The starting design is an antibody Fv set against a heavy-metal-associated domain-containing protein from Aeromonadales. Its heavy chain (HC) makes most of the contacts, with the light chain (LC) at the edge. All structures and binding outcomes here are computed predictions, with no measured affinities behind them.

Target sequence: MKVRCDISGLDCPHCAAKLEGLLQKEFAGANLNFAMGSLVLDVNGDGDEEEIVAAAQKIADGFEDGISIELRD

Starting design: VH: QVQLVQSGAEVKKPGASVKVSCKASGYSFTVYFIHWVRQAPGQGLEWMGRILVIVGIAKYAPRLQDRVTMTRDTSTSTVYMELSSLRSEDTAVYYCARFSLIIKPKEVVWGQGTTVTVSS VL: DVVMTQSPLSLPVTLGQPASISCKSSQSLVSSNGDTYLNWFQQRPGQSPRRLIYKMSNRDSGVPDRFSGSGSGTDFTLKISRVEAEDVGVYYCMQSLQTPHTFGQGTRLEIK

A model of the two together, with the target as the first chain:
Amino acid sequence: MKVRCDISGLDCPHCAAKLEGLLQKEFAGANLNFAMGSLVLDVNGDGDEEEIVAAAQKIADGFEDGISIELRD
Amino acid sequence: QVQLVQSGAEVKKPGASVKVSCKASGYSFTVYFIHWVRQAPGQGLEWMGRILVIVGIAKYAPRLQDRVTMTRDTSTSTVYMELSSLRSEDTAVYYCARFSLIIKPKEVVWGQGTTVTVSS
Amino acid sequence: DVVMTQSPLSLPVTLGQPASISCKSSQSLVSSNGDTYLNWFQQRPGQSPRRLIYKMSNRDSGVPDRFSGSGSGTDFTLKISRVEAEDVGVYYCMQSLQTPHTFGQGTRLEIK
């Protein structure tokens, strides 16, 4: 299942790459596009989209304050 | 290797509450579900609910949602299931399990079970 | 809620012979991404359940290849090509497509 999100509050491409790496350790896949402000998460489970976004937000909060991840669509 | 170790057996009277613990060890991931499943004597399996441990968000079976609460303590890697207003029909073995595929595929793990007996 | 119906409920089998267990769901278990969220569990006497099959046909780690799962969106089969003594127990199908997750009634496999 793919979960498509908007992500904001990142300061630079290097920070985005670090956060992408953290997400890739927990999800089946993660693709963060800093320029577009987009995040796509791959999951292999029965979680709904709101649960997946909440988990990703928690990881982002532990990385840096001010990052916001919101479900797209 | 991942283990789930549950708290010991409990005997309760009707109308009381029970809180069963499930302690996880050997984890390398932080995003996972813990499910609770119960089995009355001689009966099949009943899914009670699940908790997304990293954020503490739970979903419950509608039959039980007014009486069940699932919580976690991330500092001890422990999940709790509390069932209130106990009835004789709540007599069962209660299992915690991780069998969600929300993240990379992992071995499915069940706790050893906790027997809860509700008798008058 | 998705109702899961197993048959047979009791399955006596001669050692070394094949066994087949049916499970039917009241709704399709196919997700929007094409995966089928049907699981099979085994519970040996006195033990916790263990998962044998996930996503209809994938064997879990450590599950012998004599176990196989197949099906459609609503009709599913667990097969054991040659029953061994260690296979005695109760087998459950479970859907994990939507909450509440629901189990079949169980099929008790016995050696006759």

Numbering is sequential along each chain rather than by an antibody scheme. In CDR-H1, HC Thr30 and Val31 hydrogen-bond to target Glu26. In CDR-H2, HC Leu52, Ile54 and Val55 lie along the target helix carrying Glu51, Ala54, Ala55 and Lys58, while HC Arg50 and Lys59 form salt bridges with target Glu51 and Asp48, respectively. CDR-H3 meets the target loop around Asn44 and Asp46. Each candidate is compared with its parent, the best design so far.

The first candidate, HC I54E + HC I102L, is predicted to diminish binding greatly. In the parent, HC Ile54 rests on target Ala55 and Lys58, and HC Ile102 on target Ile52. Glutamate could pair with the lysine but puts charge on a partly nonpolar patch, while leucine shifts a branch point. The candidate cannot be placed reliably on the target, so these are inferences, and either edit may be responsible.

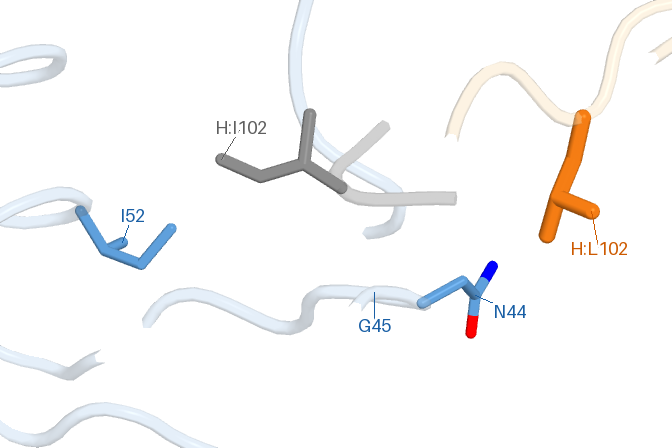
HC I102L is overlaid on the parent's pose near target Asn44, Gly45 and Ile52, with the old side chain gray, the new one orange and target residues blue. Throughout, dashed lines are the polar contacts of just the one model drawn; a bond that most other predictions lack is treated as absent in the text.

With HC V31S + HC I102R, predicted affinity decreases. The parent's HC Val31 sits against target Glu26 and Ala55. Serine could keep its backbone hydrogen bond but offers less nonpolar surface, and arginine brings a long, charged chain to the contact with target Ile52. Both are plausible costs, though the new arrangement is uncertain.

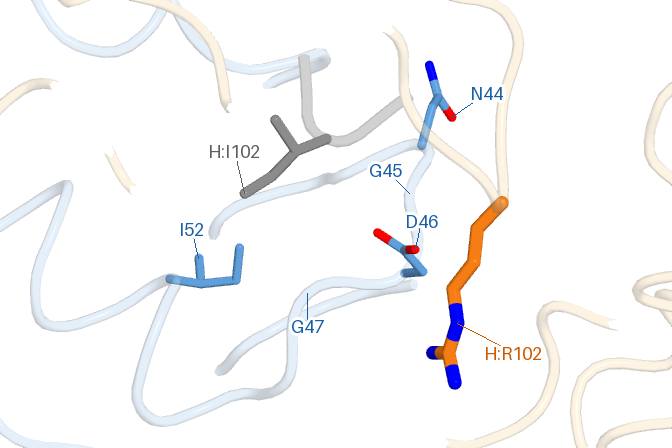
HC I102R is placed on the parent's pose beside target Asn44 to Gly47 and Ile52.

HC I102D + LC N33L is expected to be a much weaker binder. LC Asn33, in CDR-L1, only grazes target Met1, so it has little contact to lose. HC Asp102 would replace packing against target Ile52 with a negative charge near an acidic loop. That may be unfavorable, but there is no dependable pose, and the edits are not separated.

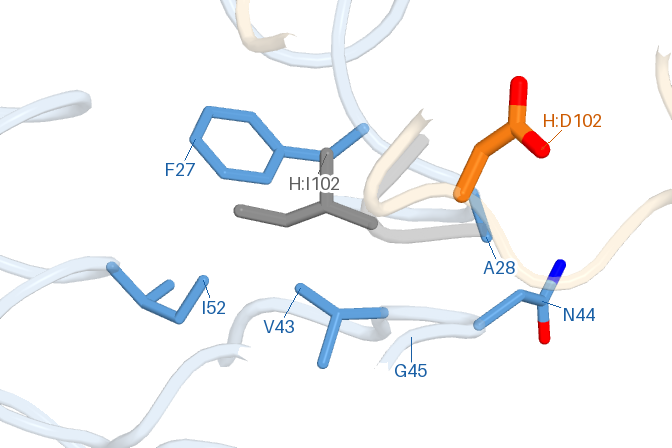
HC I102D is superimposed on the parent's pose among target Phe27, Val43, Asn44 and Ile52.

The single edit HC S100R is predicted to be severely damaging. The parent's small serine hydrogen-bonds to target Asp46. Arginine complements that residue's charge, yet the candidate has no convincing bound arrangement. Its longer chain probably does not fit: opposite charges help only when the geometry lets them meet.

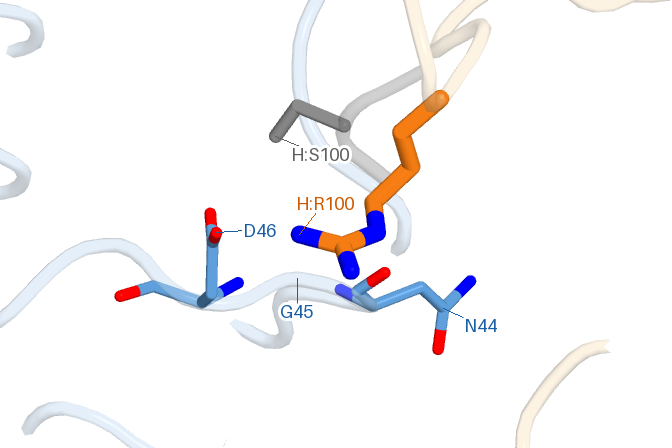
HC S100R is laid over the parent's pose next to target Asn44, Gly45 and Asp46.

For HC F33L + HC I103T, predicted binding is reduced. HC Phe33 covers target Gly47 and Glu51 in the parent, and HC Ile103 leans on target Glu26 and Phe27. Both replacements are smaller, so lost packing is a reasonable explanation, although their contacts remain uncertain.

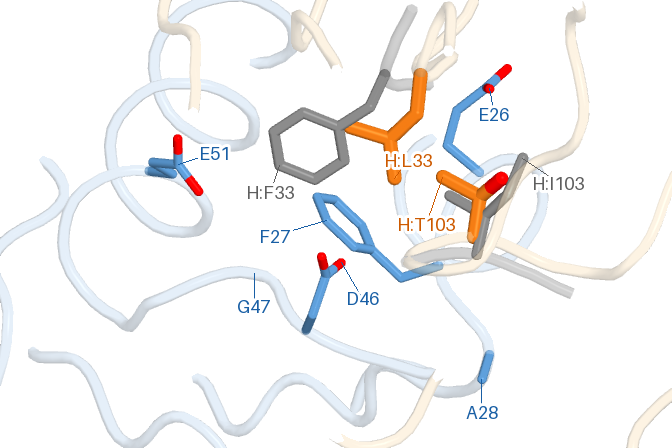
HC F33L + HC I103T is shown with target Glu26, Phe27, Gly47 and Glu51.

With LC N33E, predicted affinity increases. Where asparagine only brushes target Met1, glutamate lies against target Met1 and Lys2 and hydrogen-bonds to the Lys2 backbone. Its extra reach probably helps, and its charge may suit this positive end of the target chain. This candidate becomes the parent.

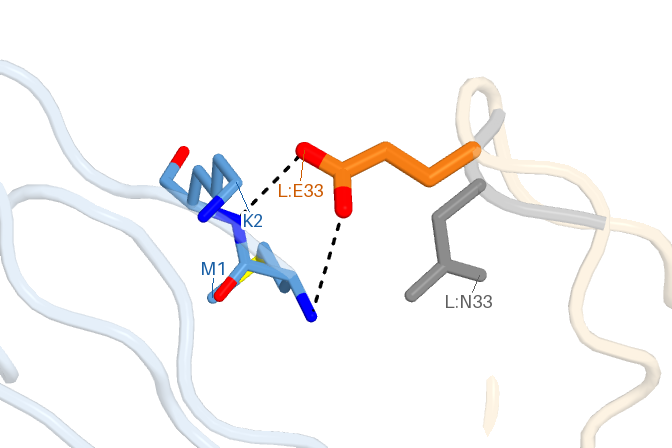
LC N33E appears beside target Met1 and Lys2.

HC L101V is predicted to be tolerated, with essentially no change in binding. In the current parent, this CDR-H3 leucine makes only glancing contact with target Asn44, and valine does the same. Side-chain size seems to matter little here, and the parent is kept.

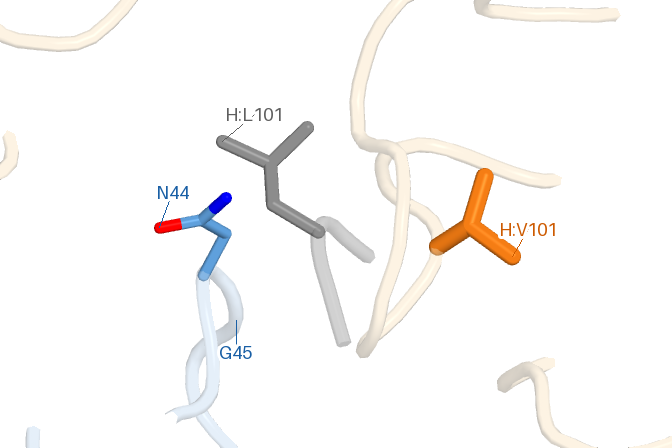
HC L101V is drawn with target Asn44 and Gly45.

Predicted affinity decreases sharply for HC I54Q + LC E33Y. The parent's HC Ile54 fits against target Ala55, Lys58 and Ile59, a patch that polar glutamine may suit poorly. Tyrosine meanwhile removes the carboxylate that bonds to the target Lys2 backbone. Either loss could matter, and the modelled complex is too uncertain to show what replaces them.

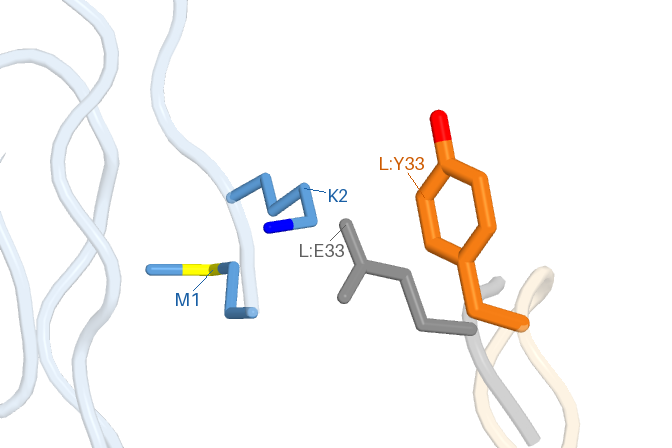
LC E33Y is overlaid on the parent's pose at target Met1 and Lys2.

HC R50E + HC I102Y is expected to be a far weaker binder. HC Arg50 forms a salt bridge with target Glu51 and a hydrogen bond to the target Asp46 backbone, so reversing its charge probably brings repulsion. Tyrosine may also crowd the place where HC Ile102 meets target Phe27 and Ile52. No trustworthy pose is available to check either idea.

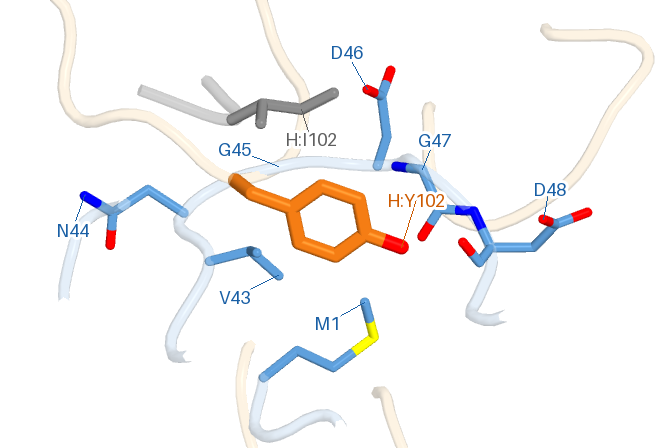
HC I102Y is set on the parent's pose near target Met1 and Val43 to Asp48.

HC T30N + HC R50H is predicted to diminish binding. Asparagine may not reproduce the threonine's hydrogen bond to target Glu26. Histidine, shorter than arginine and mostly neutral, is unlikely to maintain the salt bridge to target Glu51. The new contacts are unresolved, leaving both explanations open.

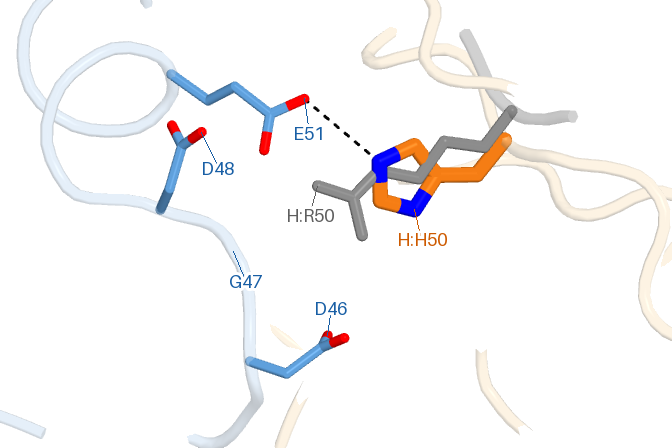
HC R50H is shown with target Asp46, Gly47, Asp48 and Glu51.

With HC I57L + HC L101F, predicted binding is essentially unchanged. HC Leu57 settles against target Glu51, which isoleucine only skims. HC Phe101 makes a backbone-to-backbone hydrogen bond with target Gly45, in place of leucine's faint contact with target Asn44. These added contacts yield no clear predicted gain, and neither edit is carried forward.

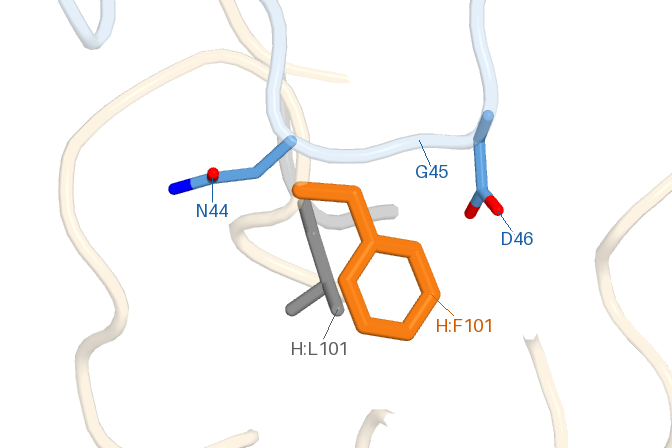
HC L101F appears alongside target Asn44, Gly45 and Asp46.

HC I54Q + HC I102L is predicted to be highly damaging. It alters the packing on target Ala55, Lys58 and Ile59 as well as that on target Phe27 and Ile52, and gives no reliable pose. Every polar replacement of HC Ile54 so far accompanies a large predicted loss, suggesting a need for nonpolar contact, though each comes with a second edit.

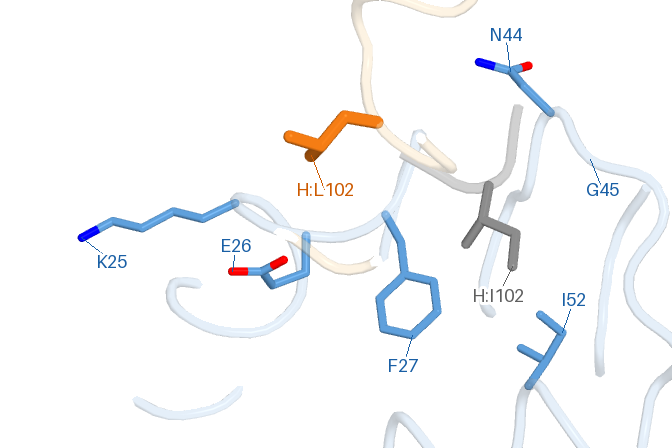
HC I102L is superimposed on the parent's pose near target Glu26, Phe27, Asn44 and Ile52.

For HC L52R + HC L101F, predicted binding is greatly reduced. Since HC L101F is tolerated alongside HC I57L, suspicion falls on the arginine. The parent's HC Leu52 presses against target Glu51, and a longer, charged chain may not fit that close to the helix despite the nearby acid. The candidate's own placement is unclear.

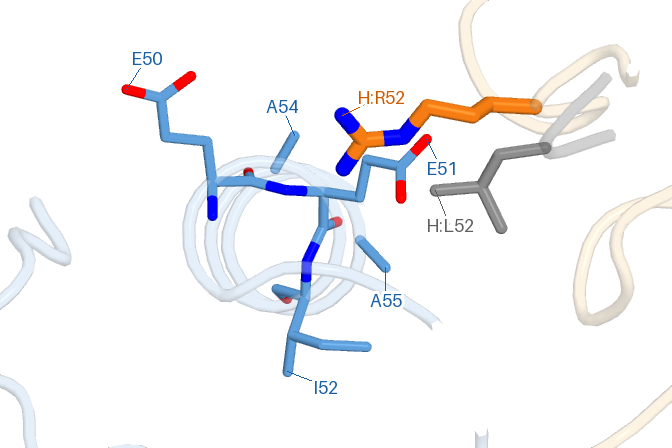
HC L52R is laid onto the parent's pose by target Glu50, Glu51, Ile52, Ala54 and Ala55.

HC I102N + HC P105D is predicted to boost binding greatly. HC Asn102 gives up isoleucine's packing on target Phe27 and Ile52, instead resting on target Glu26 and hydrogen-bonding to its backbone. HC Pro105 has no steady target contact, whereas the backbone of HC Asp105 bonds to target Asn44, as do those of HC Ser100 and Asn102.

Elsewhere, HC Arg50 gains a salt bridge with target Asp48 and HC Phe99 meets target Asp46, while HC Ile103 loses its packing on target Glu26 and LC Glu33 on target Met1. This suggests that CDR-H3 rearranges, perhaps because replacing proline frees the backbone. Neither edit can be credited alone, and both enter the new parent.

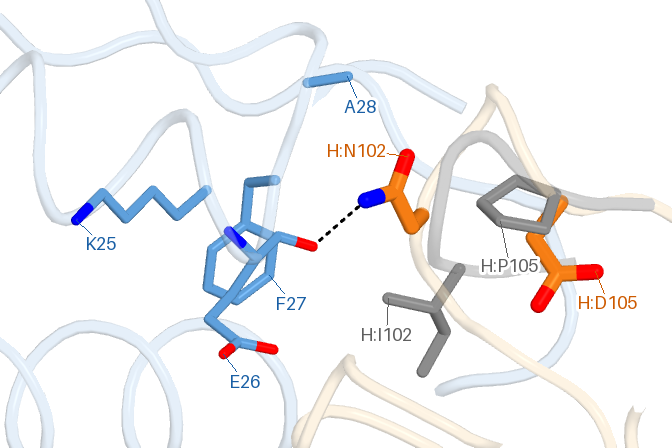
HC I102N + HC P105D is shown near target Lys25 to Ala28, with the old binder laid onto the new pose.

HC F29K + HC F33Y is expected to be a stronger binder. HC Phe29 hardly reaches target Lys25 and Glu26, whereas lysine bonds to the Lys25 backbone and lies against Glu26. HC Tyr33 keeps the ring's contact with target Gly47 and hydrogen-bonds to target Glu51 and the Asp48 backbone. HC Ile57 now packs against target Glu51, while HC Lys59 stops doing so and HC Arg50 loses its bridge to target Asp48. Both edits supply hydrogen-bond donors to an oxygen-rich surface, so either may contribute, and both are kept.

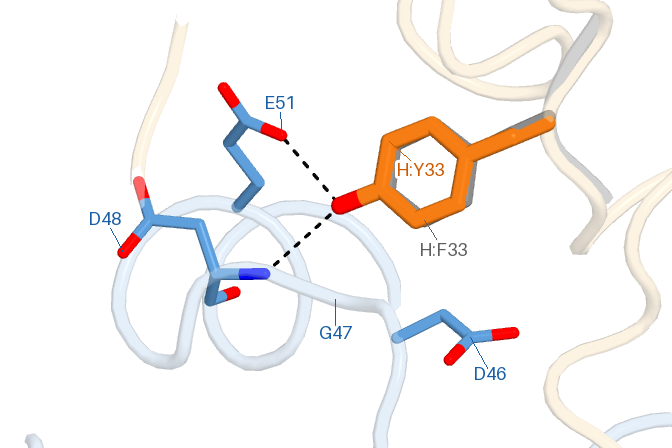
HC F33Y is drawn with target Asp46, Gly47, Asp48 and Glu51.

The best design of the series carries HC F29K + HC F33Y + HC I102N + HC P105D + LC N33E, and its predicted binding is greatly improved over the start.

Final design: VH: QVQLVQSGAEVKKPGASVKVSCKASGYSKTVYYIHWVRQAPGQGLEWMGRILVIVGIAKYAPRLQDRVTMTRDTSTSTVYMELSSLRSEDTAVYYCARFSLNIKDKEVVWGQGTTVTVSS VL: DVVMTQSPLSLPVTLGQPASISCKSSQSLVSSEGDTYLNWFQQRPGQSPRRLIYKMSNRDSGVPDRFSGSGSGTDFTLKISRVEAEDVGVYYCMQSLQTPHTFGQGTRLEIK

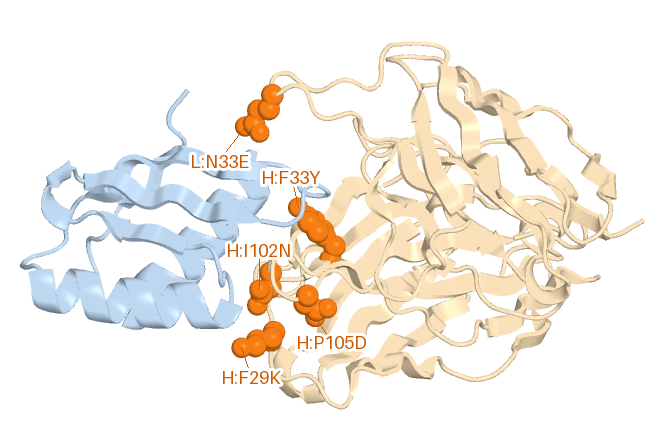
The final complex shows the target in pale blue and the binder in pale orange, with side chains that differ from the start as orange spheres.

For this target, the predictions favor positive or hydrogen-bonding side chains facing its acidic patches: HC Arg50, Lys59 and Tyr33 around target Asp46, Asp48 and Glu51, and HC Lys29 and Thr30 near target Glu26. They also favor keeping aliphatic side chains at HC positions 31, 52 and 54 against the target helix. In CDR-H3, they favor a small HC Ser100 and the pairing of HC Asn102 with Asp105, in a loop that offers its backbone to target Asn44, while HC position 101 accepts several nonpolar sizes. LC Glu33 is predicted to help when it reaches target Met1 and Lys2, but it ends up near the like charge of target Glu49, so its final value is uncertain.

The predictions argue against arginine at HC position 100 and, less certainly because the edits come in pairs, against arginine at HC position 52, polar replacements for HC Ile54, loss of the HC Arg50 charge, and smaller side chains at HC positions 33 and 103.